# Side-chain replacements in a minibinder against a fasciclin domain-containing protein

The target was a fasciclin domain-containing protein from Pseudomonadota.

Target sequence: MNNQPNTPSAQNLVDTAAANGTFKTFGRAVEKAALGETLRGPGPFTIFAPTDAAFEKLPAGTLEHLFKPENKEELVGVLNYHVLKGRKSSADIGKWDSAKTVQGQLAPIKLTDGKVSIDGANLTVADIASSNGVIHGIDKVNMPAPTTH

Starting binder sequence: PNRRELRRLYWLILRLSQKRARGEEVSIEDMREVLRRARRQGFRSEIAQEIVRWISEELDKNGVSTDLFRYLRLMYFYLKHYLFR

In silico complex, binder last:
Amino acid sequence: MNNQPNTPSAQNLVDTAAANGTFKTFGRAVEKAALGETLRGPGPFTIFAPTDAAFEKLPAGTLEHLFKPENKEELVGVLNYHVLKGRKSSADIGKWDSAKTVQGQLAPIKLTDGKVSIDGANLTVADIASSNGVIHGIDKVNMPAPTTH
Amino acid sequence: PNRRELRRLYWLILRLSQKRARGEEVSIEDMREVLRRARRQGFRSEIAQEIVRWISEELDKNGVSTDLFRYLRLMYFYLKHYLFR
């Protein structure tokens, strides 16, 4: 019998990402940015979570720089650029030209040979369900464009 | 590093990022100017040195690509913090 008794994946986005094991650096970034309470809230949200391998593609020392307390505002902007309002599947996203991020900027979407990318980062694992949203793993860290205001 | 020259590099990067965001072309020559200015700074910061190296390698390999602008945005955040904090 594989009717698992009533412990579905009722975990919120943050705990779901942590349990996955491939988003450890993303989880640390969320806590450094103090976004944990928000992302555990009612949402719903869609998160494009860079894998630990995606973070390793950043220049050496970059993550340490972004994690400094004095750079928290920049880190928050980077993380919010990975978050959409709403529960958006990979199939939903694949129909779009762009995604409006919580950070405020549009992130370009491309669908190529059935594979979705957001701002040039490919979805490596899609549609990870959580109680308050959906997680899509991505293979690069996306950065919002600079703004003066 | 010379702070005046760092400010000029910061503004060049901002201008090119905004140009790209408007859908305007950013040329290889524009990016070579970014690299030329960055190399003249002689950054002691290993973070800045690595970002310059990554911009150079990406430009050589793939030209003016999405990843190039990902690295350019990292340089912008580094310079913004250094100059205005």

All structures and binding effects described here were computed, and none was measured.

## 1. Gln18Leu

The binder's Gln18, in helix 1, only grazed target Thr148. With Gln18Leu, predicted affinity fell below that of the starting design. The variant could not be placed reliably on the target, so no contacts explained the loss, though this peripheral site may prefer a polar side chain.

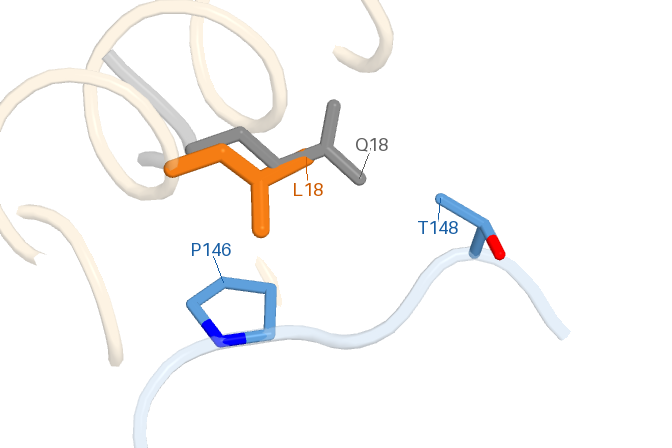
Gln18Leu near target Pro146 and Thr148, with the old side chain in gray, the new one in orange and target residues in blue. Here and below, any dashes link polar atoms that lie close in one sampled model; the text follows the consensus of the predictions, so the two can differ.

## 2. Trp54Glu

Trp54, in binder helix 3, lay against the target's Lys57, Leu58 and Pro59. What Trp54Glu did to modelled binding was weaken it. No dependable complex emerged, probably because a small, charged glutamate could not cover that stretch as the broad indole ring had.

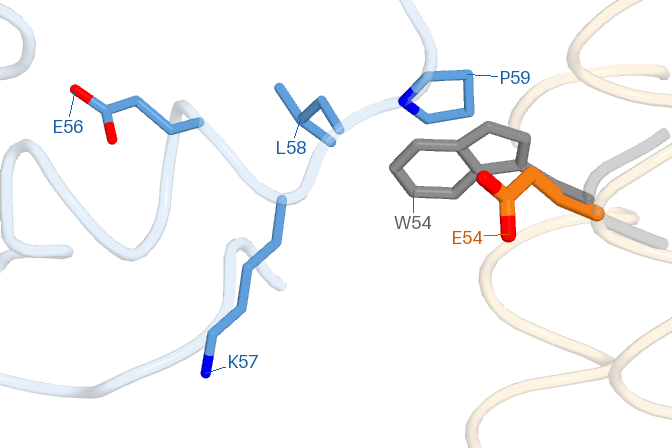
Trp54Glu beside target Glu56, Lys57, Leu58 and Pro59.

## 3. Ser17Met

Ser17, in binder helix 1, touched target Pro146. As a result of Ser17Met, predicted affinity decreased, and the starting design remained the best so far. The variant's position on the target was uncertain, but methionine may have been too long for the space serine occupied.

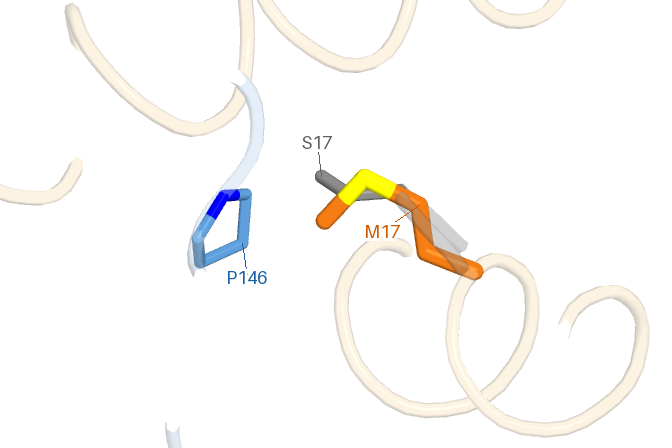
Ser17Met next to target Pro146.

## 4. Ile47Trp

Ile47, in binder helix 3, rested on the target's Gly61 and His65. For the Ile47Trp variant, the computed strength of binding grew greatly, making it the best design so far, and the replacement was carried forward.

Tryptophan kept both contacts and also packed against target Thr62 and hydrogen-bonded to it. Elsewhere, binder His81 shifted its packing from target Glu70 to Glu74. The likely advantage was that indole offers both a wider face and an NH donor, which isoleucine lacks.

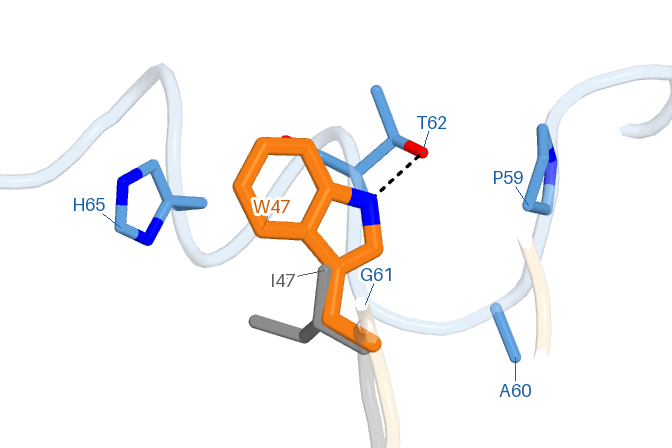
Ile47Trp with target Pro59, Ala60, Gly61, Thr62 and His65.

## 5. Tyr78Phe

Tyr78, in binder helix 4, made no lasting contact with the target. When Tyr78Phe removed its hydroxyl, predicted affinity held about steady, and the replacement was not kept. Phenylalanine found no partner either, which would account for the indifference, although binder His81 stopped packing against target Glu74.

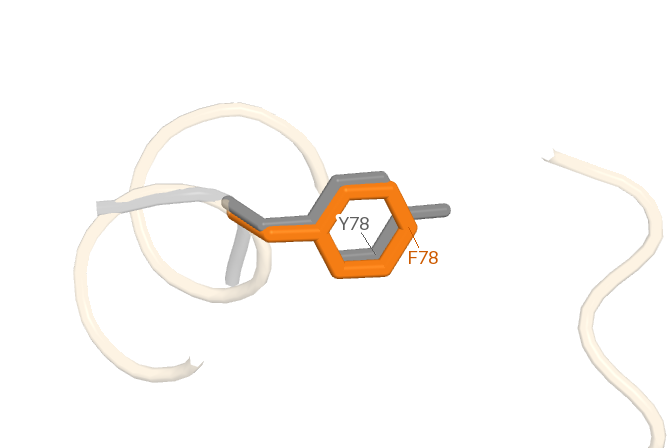
Tyr78Phe, with no target residue near enough to be drawn.

## 6. Asp67Glu

Asp67, in binder helix 4, lay against target Lys140 and formed a salt bridge with it. The predicted effect of Asp67Glu was to weaken binding sharply. Glutamate retained both the packing and the bridge, so the contacts did not explain the drop. Its extra methylene may have made the pairing less favorable.

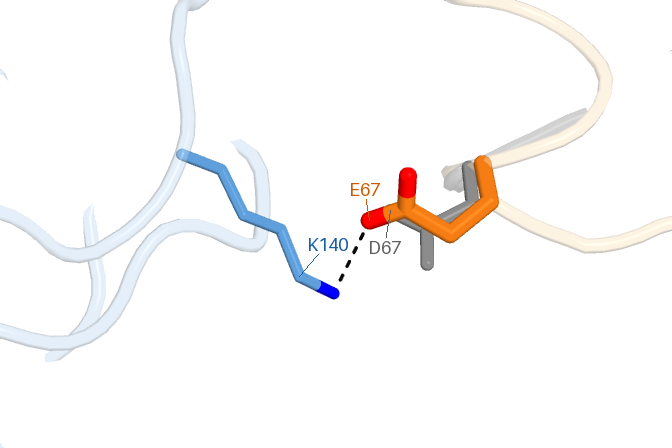
Asp67Glu beside target Lys140.

## 7. Glu50Asp

Glu50, in binder helix 3, just brushed the target's Pro59 and Ala60. As a result of Glu50Asp, computed affinity decreased steeply. No trustworthy bound arrangement was obtained, and such light contacts gave little explanation for so large a loss. Aspartate's shorter reach or poorer fit to a helix may have contributed.

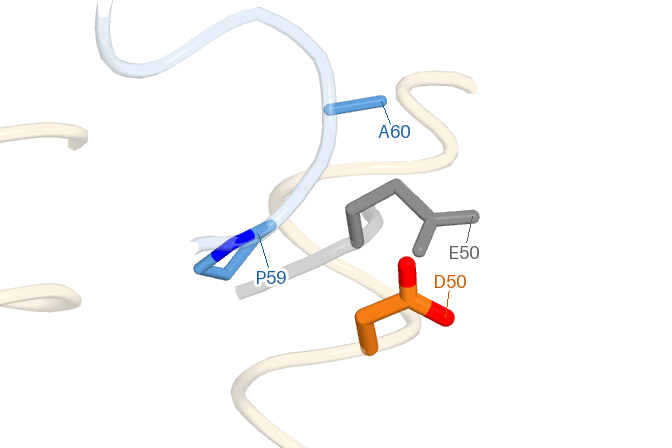
Glu50Asp near target Pro59 and Ala60.

## 8. Tyr76Phe

Tyr76, in binder helix 4, leaned on target Pro146. For the Tyr76Phe variant, the expected strength of binding persisted, and tyrosine stayed in the design. Phenylalanine met the same proline, suggesting that the ring mattered more than the hydroxyl. Binder Trp11 also gained contact with target Thr148, while binder His81 lost its packing against target Glu74.

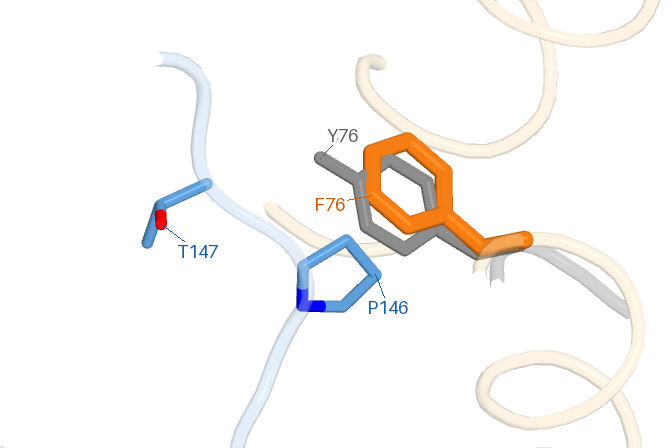
Tyr76Phe with target Pro146 and Thr147.

## 9. Arg85Lys

Arg85, in the binder's terminal loop, had no consistent target partner in the best design so far. The binder was modified through Arg85Lys, and its predicted affinity held roughly level, so arginine was retained. Lysine was equally unengaged, and swapping positive charges at the chain end presumably changed little.

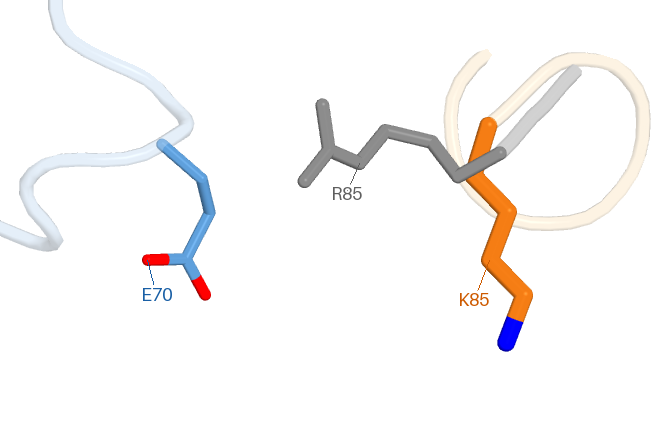
Arg85Lys near target Glu70.

## 10. Leu14Ile

Leu14, in binder helix 1, contacted the target's Pro146 and Thr147. What Leu14Ile did to predicted binding was strengthen it, and it joined Ile47Trp in the best design so far. Isoleucine sat against target Thr148 instead. That shift alone did not explain the gain, though branching closer to the backbone may have suited the target's tail.

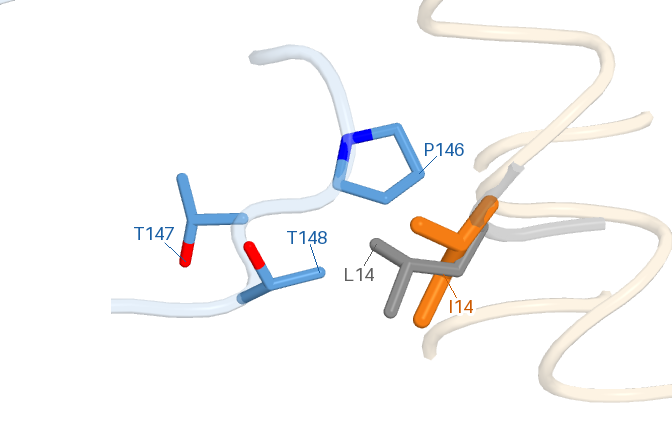
Leu14Ile alongside target Pro146, Thr147 and Thr148.

## 11. Ser17Lys

The binder's Ser17 still sat against target Pro146. As a result of Ser17Lys, modelled affinity decreased greatly. As with methionine, no reliable complex was found. Since a long nonpolar side chain and a long charged one both fared poorly, size was the likeliest shared problem.

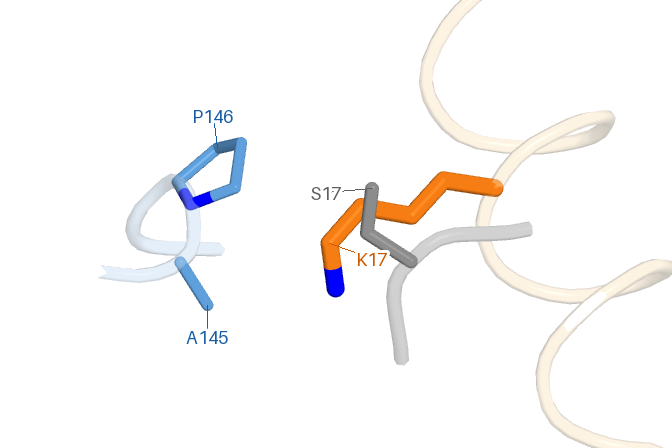
Ser17Lys beside target Ala145 and Pro146.

## 12. Arg70Tyr

Arg70, in binder helix 4, hydrogen-bonded to the target's Asn142 and to the backbone of its Asp119 and Val141. It also lay along target Lys140, despite their like charges. For the Arg70Tyr variant, the predicted strength of binding shrank drastically.

Tyrosine kept only the Lys140 packing and the Val141 bond. Binder Asp67 also lost its packing and salt bridge with Lys140, and binder Trp54 came off target Lys57. A lone hydroxyl apparently could not replace the spread of donors on a guanidinium group, and removing the like charge did not compensate.

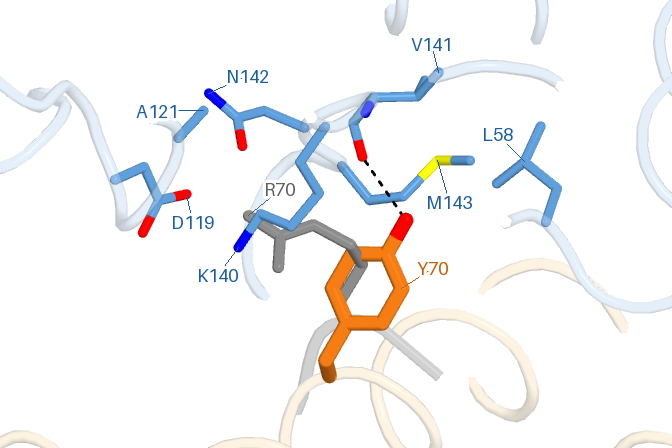
Arg70Tyr among target residues including Asp119, Lys140, Val141 and Asn142.

## 13. Leu74Pro

Leu74, in binder helix 4, nestled among the target's Pro59, Thr62 and Met143. With Leu74Pro, computed affinity held about steady, and the replacement was not adopted.

Proline touched only Thr62, and binder Arg73 lost its salt bridge to target Asp119, its bond to the Met143 backbone and its packing against Pro144. Meanwhile, binder Ser17 reached target Ala145, binder Gln18 bonded to the backbone of target Pro146, and binder Arg20 paired with Asp119. These gains may have offset the losses, although proline usually disrupts a helix.

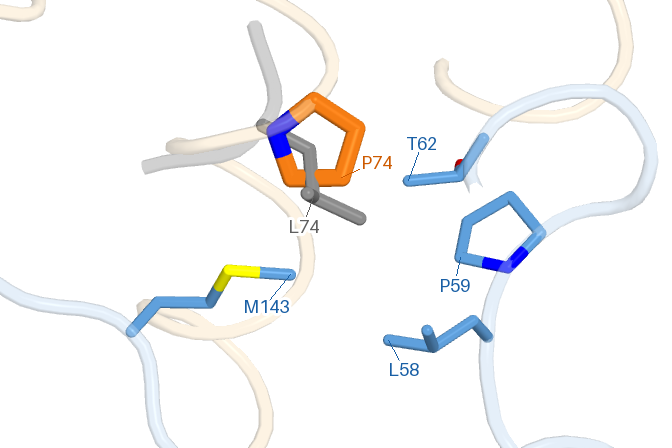
Leu74Pro with target Leu58, Pro59, Thr62 and Met143.

## 14. Asp67Glu

Asp67Glu came up again, now in the binder carrying Ile14, where Asp67 still touched and paired with target Lys140. Its effect was to weaken predicted binding. Both interactions survived, and binder Tyr76 even gained a hydrogen bond to the backbone of target Thr147. The contacts again gave no explanation, but the repeat suggested a preference for the shorter acid.

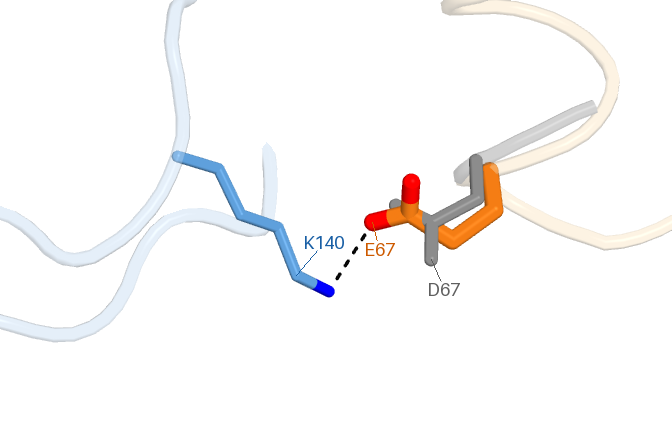
Asp67Glu next to target Lys140.

## 15. Gln18Arg

The binder's Gln18 remained in glancing contact with target Thr148. After Gln18Arg, expected affinity held, and glutamine was kept. Arginine likewise only skimmed Thr148, while binder Tyr76 gained a hydrogen bond to the backbone of target Thr147 and binder His81 lost one to target Glu74. Tolerance of arginine but not leucine fitted the idea of a polar edge position.

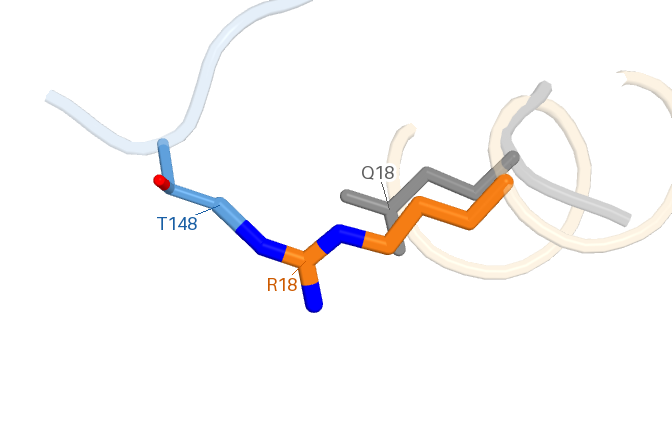
Gln18Arg near target Thr148.

## 16. Arg73Tyr

Arg73, in binder helix 4, formed a salt bridge with target Asp119, bonded to the backbone of target Met143, and lay across Met143, Pro144 and Ala145. For the Arg73Tyr variant, the predicted strength of binding grew, and the replacement was kept.

Tyrosine gave up those polar links and settled against the target's Val78, Met143, Pro144 and Pro146. Binder Arg20 took over the Asp119 bridge, binder Gln18 bonded to the Pro146 backbone, and binder Arg70 reached Met143, while binder His81 left target His65. An aromatic ring probably suited this nonpolar patch, especially with another arginine available to pair with the acid.

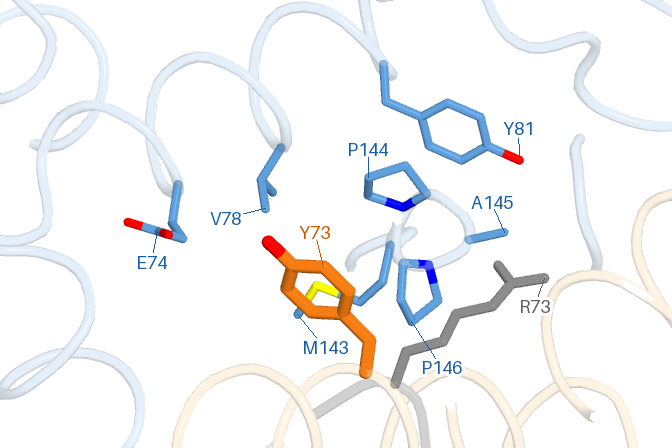
Arg73Tyr among target residues including Val78, Met143, Pro144 and Pro146.

## The final design

The best design overall combined Leu14Ile, Ile47Trp and Arg73Tyr. It was predicted to bind far better than the start, and its interface was modelled with confidence.

Final binder sequence: PNRRELRRLYWLIIRLSQKRARGEEVSIEDMREVLRRARRQGFRSEWAQEIVRWISEELDKNGVSTDLFRYLYLMYFYLKHYLFR

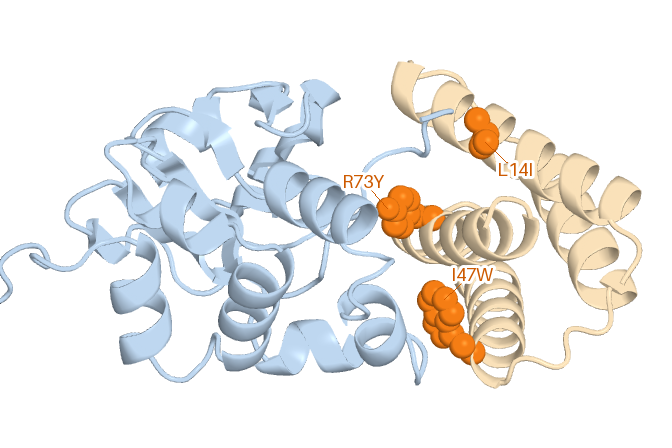
The final complex, with the target in pale blue, the binder in pale orange and side chains that differ from the start as orange spheres.

## What this target wants from a binder

The predictions favored broad aromatic side chains over the target's Lys57 to His65 stretch, supplied by binder Trp47 and Trp54, and tyrosine at binder position 73 against the patch around target Met143. They also favored a polar anchor, with binder Arg70 donating hydrogen bonds to the target's loops and binder Asp67 paired with target Lys140. Along the target's tail, the preferred binder residues were isoleucine at 14, a small serine at 17 and a polar side chain at 18, with either tyrosine or phenylalanine at 76.

The predictions disfavored long side chains at binder position 17, leucine at 18, glutamate at 54 and tyrosine at 70. Keeping the charge was no guarantee either, since both Asp67Glu and Glu50Asp lowered computed affinity, whereas conservative replacements at the unengaged binder positions 78 and 85 made little difference.